# A minibinder for an Acidobacteriota C2H2-type domain-containing protein

The target was a C2H2-type domain-containing protein from Acidobacteriota: MVGSQDRGERELAEAMRQGMRRRGEQAFGEYFDRHGRSCALGAAYDGMYLLPADPGKARPQQLDRLFECLEGTVRRCPHAGCRKKLALGVIIVHLNDDHRWTREQIVDWLVGPSVADATH

The starting minibinder was: MKSNKLLKEFLKEKEQFLERFKELKENEDFEELFDDFQLMYFRLMYRIIKAISKSKDPEEIKFFIEELKRIRKLFPEMYEEREKRRKKKQ

The two are predicted to dock like this:
């Protein structure tokens, strides 16, 4: 299980990128709005169904890994002056809605904290 | 501050979601209900996440974290049911 959390974060970031391709504009206050926009987690959810399946694994197991990453990984909010320390999925929504980070900023932060520059 | 209002909205939405979840598992048109179920699921999950993010009460945070874990597990279960029914189309 070495790199399980890193793999979850990389898959989450890729899911967000795929969802951003599907819905080009950011939503606030909801996963998906009535104008076809998505927040960062909405983009991730959109893209989770587009990720390639693991060889030999059922897709629900792959989705469980992404959910486990969102709920099992605790992060400090990277926004200057903010002291929140919460589950990753909660921090992502907080960044999106409260600090108005772009979905791209959130993706960049997501791949940087513990496996920084893996995708330089 | 809207934490009591958010809790009341969560409980109402949770009840509606569980009712739809039960309907989806029964003899209803699964595909028509699944889209509605997905939207309700996302609204419910979002309310939980916002409640955790805004709360300063450790007991309230603990409550919503447990609800998040419980509700999250229902979606893969329904996704598997959808795939199973698609395989069985007669």
């Amino acid at each position: 299980m070495v790199g399980s959390q890193d793999r979850g974060e990389r898959e989450l970031a890729e899911a967000m990128r795929q969802g951003m391709r599907r819905r080009g504009e950011q939503a606030f206050g909801e996963y998906f709005d009535r104008h076809g926009r998505s927040c960062a987690l909405g983009a991730a959810y959109d893209g989770m169904y587009l990720l390639p399946a693991d060889p030999g694994k059922a897709r629900p197991q792959q989705l469980d890994r992404l959910f486990e990453c969102l709920e099992g990984t605790v992060r400090r909010c990277p926004h200057a002056g903010c002291r929140k320390k919460l589950a990753l999925g909660v921090i992502i929504v907080h960044l999106n809605d409260d600090h108005r980070w772009t979905r791209e900023q959130i993706v960049d932060w997501l791949v940087g904290p513990s496996v920084a520059d893996a995708t330089h | 501050m809207k934490s009591n209002k958010l809790l009341k909205e969560f409980l109402k939405e949770k009840e509606q979601f569980l009712e739809r979840f039960k309907e989806l598992k029964e003899n209803e048109d699964f595909e028509e209900l699944f889209d509605d179920f997905q939207l309700m699921y996302f609204r419910l999950m979002y309310r939980i996440i916002k409640a955790i993010s805004k709360s300063k009460d450790p007991e309230e945070i603990k409550f919503f974290i447990e609800e998040l874990k419980r509700i999250r597990k229902l979606f893969p279960e329904m996704y598997e049911e959808r795939e199973k029914r698609r395989k069985k189309k007669q």

Nothing was tested at the bench; all structures and effects on binding were predicted by a model.

## The binder's second and third helices

The first candidate changed phenylalanine 42 to valine, and computed binding went down. In the binder's second helix, Phe42 had rested against the target's Tyr31, Phe32 and Tyr45. The mutant could not be placed reliably, but valine was probably too short to reach those rings.

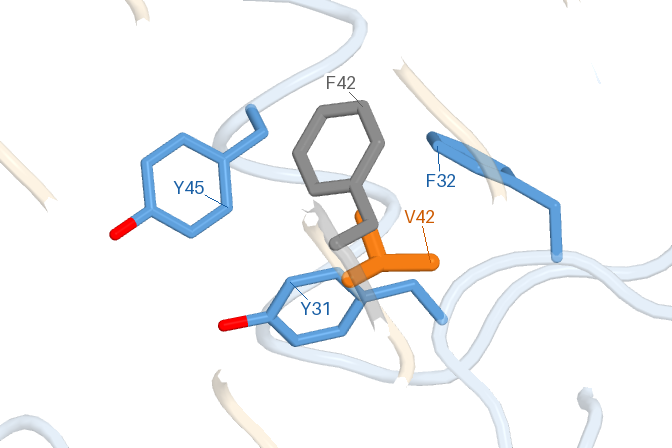
Phenylalanine 42 to valine beside Tyr31, Phe32 and Tyr45, with the old side chain gray, the new one orange and target residues blue. The close-ups each come from a single predicted structure, whose polar contacts are dashed; the discussion ignores those that don't recur across predictions.

Candidate 2, arginine 72 to glutamate with proline 76 to glutamate, was disfavored by the calculation. Both third-helix residues had touched the target's Phe67, and Arg72 had formed a salt bridge with its Glu71. No dependable complex emerged, though acids facing Glu71 might well have been repelled.

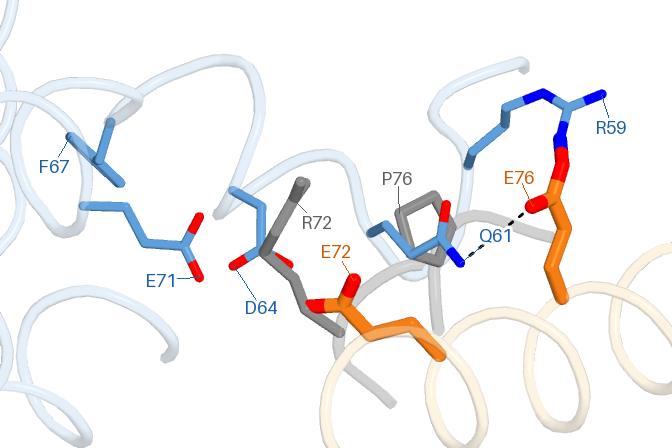
Arginine 72 and proline 76 to glutamate, near the target's Asp64, Phe67 and Glu71.

Changing tyrosine 46 to isoleucine was predicted to weaken binding greatly. The tyrosine had lain along the target's Gly29–Tyr31 loop, touched Val93 and hydrogen-bonded to Asp97. The mutant's position was uncertain, but isoleucine had neither the flat ring nor the hydroxyl for that job.

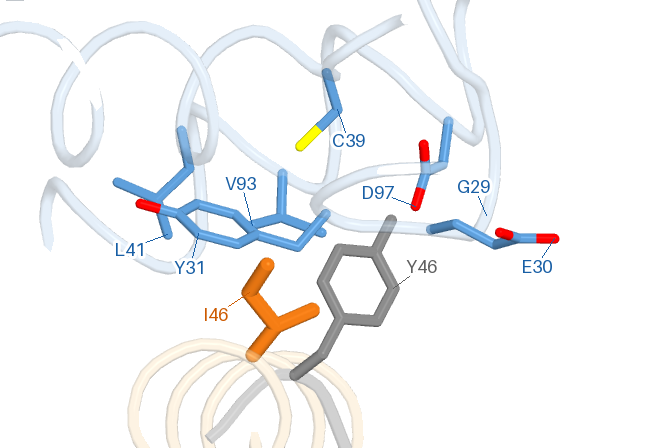
Tyrosine 46 to isoleucine, with the target's Gly29–Tyr31, Val93 and Asp97.

Candidate 4 combined tyrosine 46 to leucine, arginine 72 to alanine, phenylalanine 75 to glutamine and tyrosine 79 to methionine, and came out behind in the prediction. It gave up the groups that bonded to the target's Asp97 and Glu71, and the rings at 75 and 79 that met its Tyr49. With no reliable structure, no single loss could be blamed.

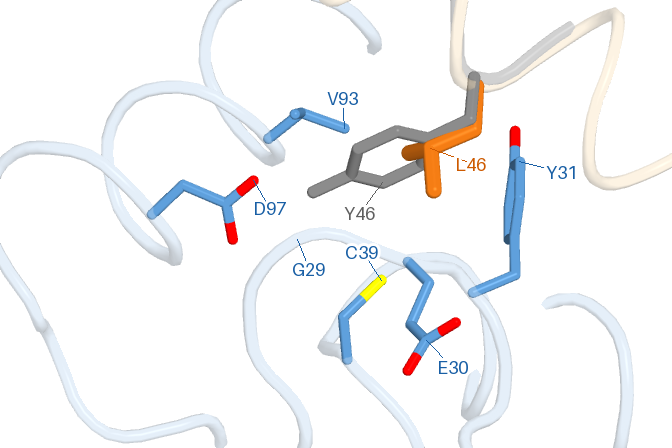
Tyrosine 46 to leucine, overlaid on the parent's pose near the target's Tyr31 and Asp97.

With phenylalanine 75 to proline, computed binding fell sharply. The ring had leaned on the target's Tyr49. The new arrangement was unresolved, but proline, which lacks a backbone amide hydrogen, may also have distorted the helix beside the binder's Pro76.

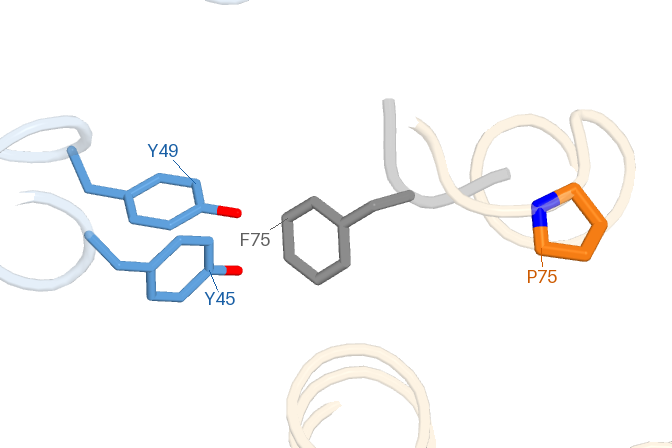
Phenylalanine 75 to proline, overlaid on the parent's pose beside the target's Tyr45 and Tyr49.

Candidate 6 carried phenylalanine 42 to leucine, tyrosine 46 to lysine, phenylalanine 63 to aspartate and phenylalanine 75 to tyrosine. The calculation strongly disfavored it and found no convincing complex. Losing Tyr46 was one suspect. Another was the charge replacing Phe63, which had no steady target contact but may have supported the binder's fold.

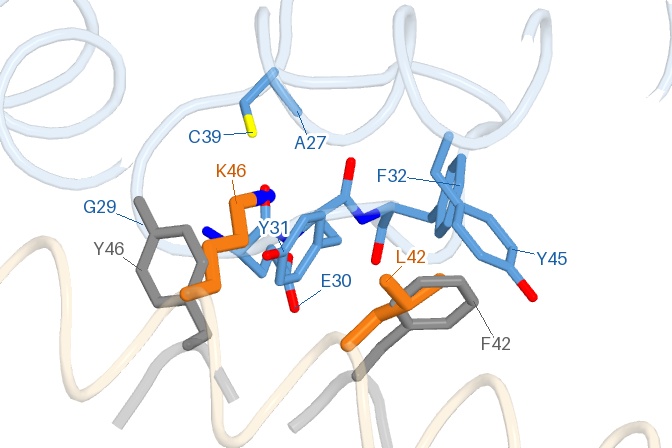
Tyrosine 46 to lysine and phenylalanine 42 to leucine, overlaid on the parent's pose near the target's Tyr31, Phe32 and Tyr45.

Isoleucine 52 to methionine, together with arginine 72 to lysine, was predicted to be harmful. Ile52 had touched the target's Val90, and Arg72 its Phe67 and Glu71. Hydrophobicity and charge were conserved, so shape may have mattered, but the model gave no trustworthy placement to check.

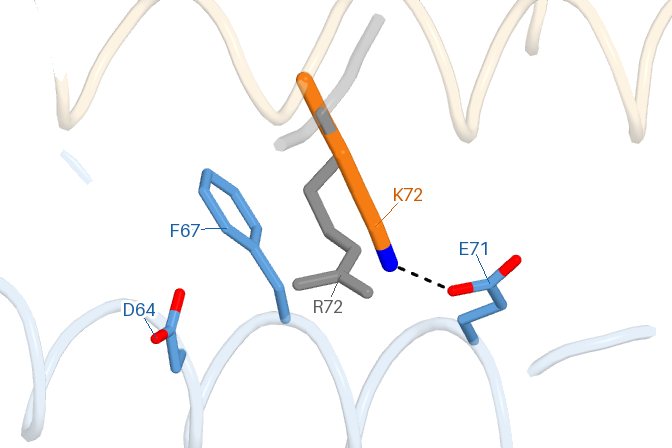
Arginine 72 to lysine, near the target's Asp64, Phe67 and Glu71.

## The patch around the target's Val93

Candidate 8, serine 53 to isoleucine with tyrosine 79 to phenylalanine, came out ahead in the prediction. Ile53 kept the backbone hydrogen bond to the target's Lys84 and now nestled against Val90, Val93 and His94, plausibly burying surface that serine had left open. Phe79 held on to the target's Tyr49 but let go of Arg59, while the binder's Met45 reached the target's Tyr31. The pair shared the credit, and this became the parent sequence.

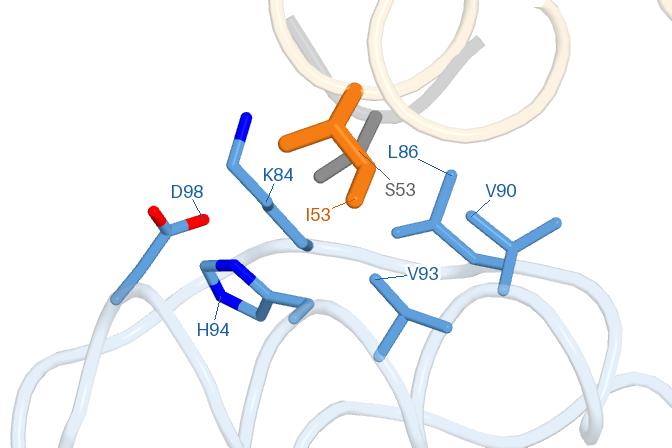
Serine 53 to isoleucine, with the target's Lys84, Val90, Val93 and His94.

Next came tyrosine 46 to arginine with isoleucine 53 to phenylalanine, and computed binding dropped steeply. No clear binding geometry remained. Arginine could in principle have paired with the target's Asp97, but it may have fitted the Gly29–Tyr31 loop poorly, or phenylalanine may have crowded the Val90 patch.

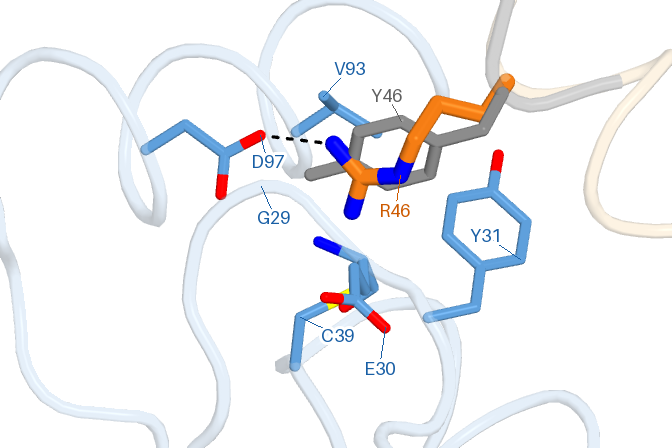
Tyrosine 46 to arginine, with the target's Gly29–Tyr31, Val93 and Asp97.

## Around the target's Tyr31 and Phe32

Candidate 10 brought leucine 39 to tryptophan, phenylalanine 42 to leucine, proline 76 to histidine and glutamate 80 to arginine, and was favored by the calculation. Trp39 reached the target's Phe32, where leucine had made no steady contact, and Leu42 kept its predecessor's aromatic partners. Pro76 had slipped out of contact, whereas His76 hydrogen-bonded to the target's Tyr49 and touched Phe67. Arg80 lost a faint contact with the target's Pro60. All four mutations entered the parent sequence, their separate contributions unknown.

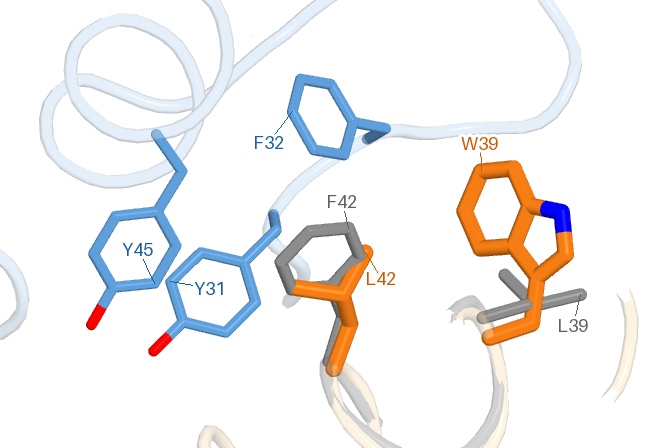
Phenylalanine 42 to leucine and leucine 39 to tryptophan, beside the target's Tyr31, Phe32 and Tyr45.

Tyrosine 46 to histidine was predicted to be very harmful. Histidine stayed on the target's Gly29–Tyr31 loop and hydrogen-bonded to the Gly29 backbone, but lost Val93 and Asp97. This parent apparently depended on tyrosine's longer reach.

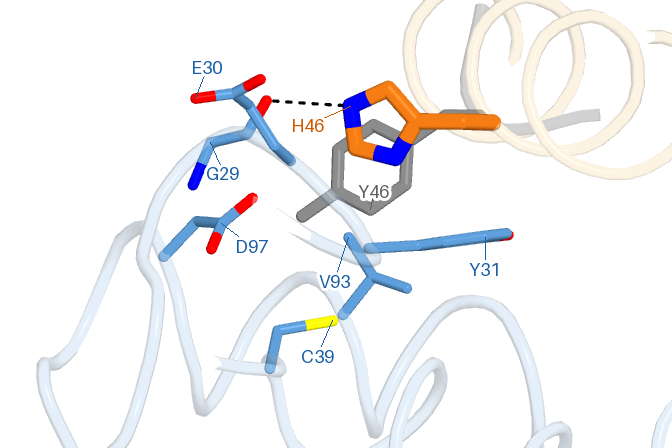
Tyrosine 46 to histidine, with the target's Gly29–Tyr31, Val93 and Asp97.

Candidate 12, leucine 42 to glutamine with leucine 68 to serine, came out far behind in the prediction. The contacts did not explain this: Gln42 met the same target rings, Ser68 still grazed the target's Glu71, and the third helix even gained contacts. Perhaps burying a polar amide was costly, or serine loosened the binder's fold.

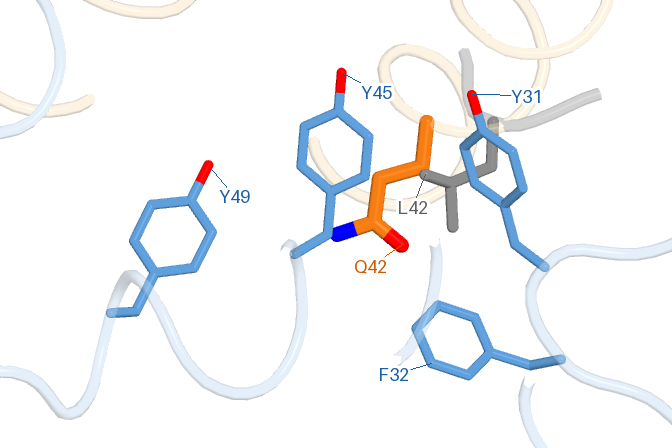
Leucine 42 to glutamine, among the target's Tyr31, Phe32, Tyr45 and Tyr49.

Methionine 45 to aspartate was predicted to strengthen binding. Methionine had simply touched the target's Tyr31; aspartate added a hydrogen bond, as a carboxylate readily does with a tyrosine hydroxyl. The binder's Asp35 and Gln38 also reached the target's Pro52, and Gln38 bonded to its Leu50 backbone. His76 left the target's Phe67 and Phe79 left its Tyr49, so the benefit may have come partly from a wider resettling. This became the parent sequence.

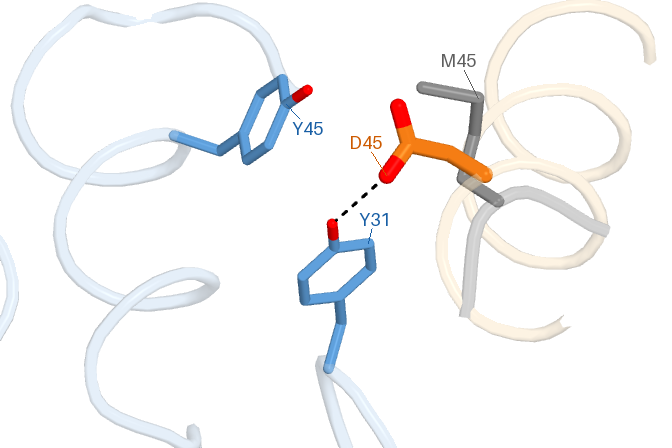
Methionine 45 to aspartate, beside the target's Tyr31 and Tyr45.

Candidate 14 joined glutamine 38 to valine, aspartate 45 to phenylalanine, isoleucine 52 to valine and phenylalanine 79 to tryptophan. Computed binding went far down, and the complex was ill-defined. The side chains bonding to the target's Leu50 and Tyr31 were gone, and the one against Val90 was shorter. Tryptophan may also have overfilled Phe79's niche among the target's Leu50, Ala58, Pro60 and Leu63.

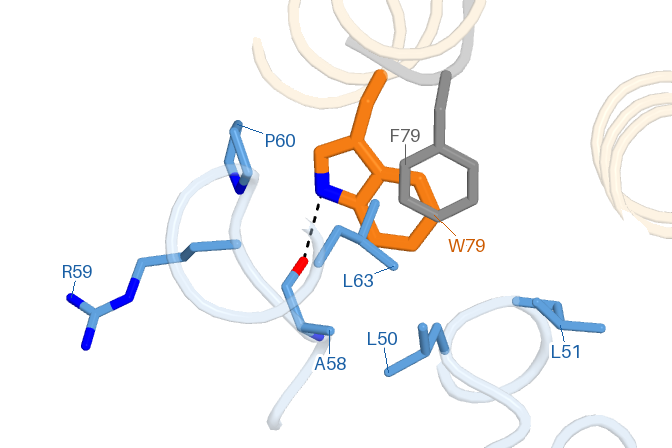
Phenylalanine 79 to tryptophan, among the target's Leu50, Ala58, Pro60 and Leu63.

## The acidic edge at the target's Asp97 and Asp98

Candidate 15 tried tyrosine 46 to histidine on the parent sequence containing Asp45, and it was predicted to be harmless. Histidine again lost the target's Val93 and Asp97, along with tyrosine's backbone bonds to Gly29 and Glu30, while staying against the loop. The contacts that arrived with Asp45 may have made those losses affordable. With no gain, Tyr46 stayed.

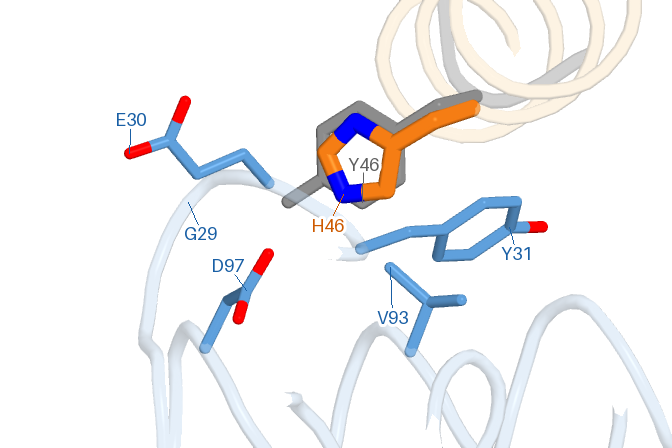
Tyrosine 46 to histidine, near the target's Gly29–Tyr31, Val93 and Asp97.

The calculation disfavored the combination of lysine 50 to arginine, isoleucine 52 to leucine, phenylalanine 75 to glutamate and phenylalanine 79 to methionine. The binder shifted, and Lys50's salt bridges to the target's Asp97 and Asp98 were lost, though Leu52 still met Val90. Glu75 abandoned the target's Leu63 and Phe67 and only brushed Pro60, while Met79 retained just Pro60. Gln38 also left the target's Leu50 and Pro52. Removing the rings from a hydrophobic surface was a likely cause.

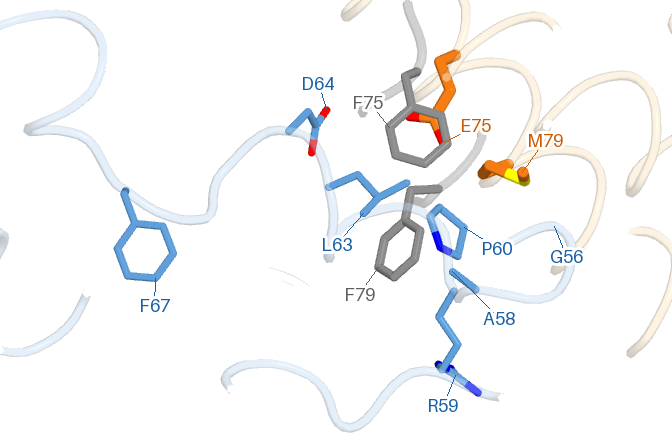
Phenylalanine 79 to methionine and phenylalanine 75 to glutamate, near the target's Pro60, Leu63 and Phe67.

Lysine 50 to arginine alone left computed binding about level. Arginine kept the salt bridge to the target's Asp97, though not to Asp98. Either positive side chain seemed adequate, which pointed to the other mutations for the previous candidate's decline. Lys50 was retained.

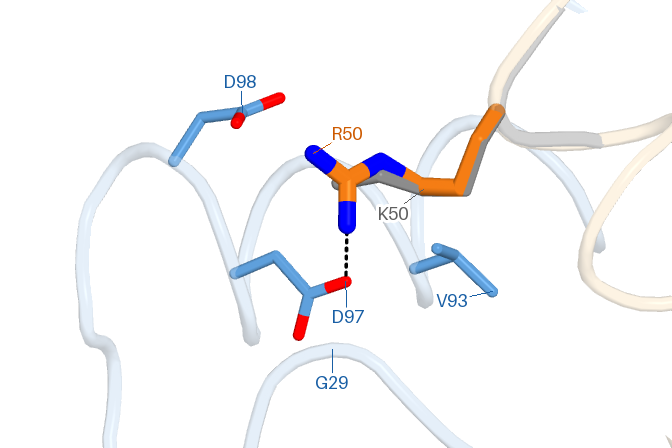
Lysine 50 to arginine, near the target's Asp97 and Asp98.

Candidate 18 paired tyrosine 46 to histidine with lysine 50 to arginine, and finished roughly even in the prediction. His46 lacked tyrosine's Val93 contact and backbone bonds, but here hydrogen-bonded to the target's Asp97, while Arg50 bridged to Asp97 and Asp98. The acidic edge thus appeared satisfied, and the parent sequence stood.

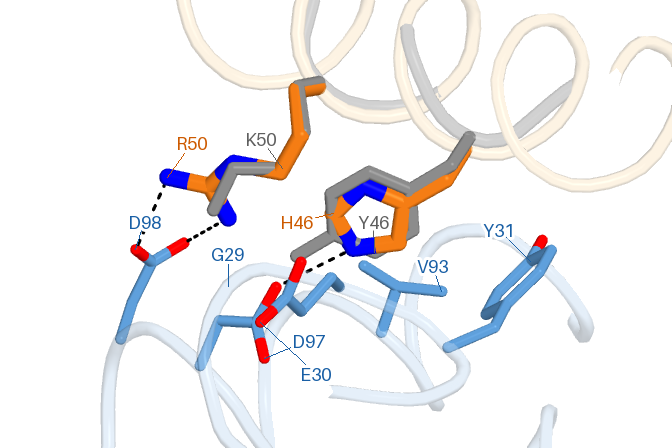
Tyrosine 46 to histidine and lysine 50 to arginine, with the target's Tyr31, Asp97 and Asp98.

## What the target wants

The best design was candidate 13, with Trp39, Leu42, Asp45, Ile53, His76, Phe79 and Arg80. It came out far ahead of the start in the prediction, with a confidently modelled interface: MKSNKLLKEFLKEKEQFLERFKELKENEDFEELFDDFQWMYLRLDYRIIKAIIKSKDPEEIKFFIEELKRIRKLFHEMFREREKRRKKKQ

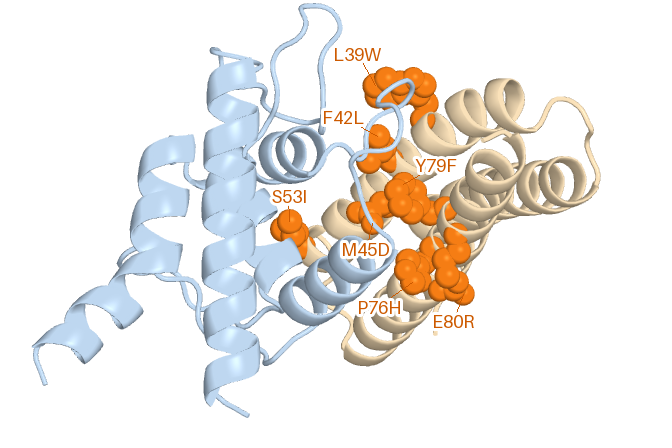
The final complex, with the target pale blue, the binder pale orange and side chains that differ from the start as orange spheres.

On the second helix, the predictions favored tryptophan at 39 against the target's Phe32 and a sizeable hydrophobe at 42 against its Tyr31 and Tyr45. Isoleucines at 49, 52 and 53 covered the target's Val90 patch. Polar groups suited places with a partner: Gln38 at the target's Leu50 backbone, Asp45 at its Tyr31, and lysine or arginine at 50 beside its Asp97 and Asp98. Position 46 did best with tyrosine, and histidine matched it only once Asp45 was present.

On the third helix, the predictions favored Arg72 opposite the target's Glu71, His76 bonding to its Asp64 and Pro60 backbone, and phenylalanines at 75 and 79 over the surface around its Leu63.

The predictions argued against valine at 42, isoleucine at 46 and proline at 75. With less certainty, since these came in combinations, they also discouraged other non-aromatic residues at 46, acids facing the target's Glu71, and polar replacements at 42 or 75.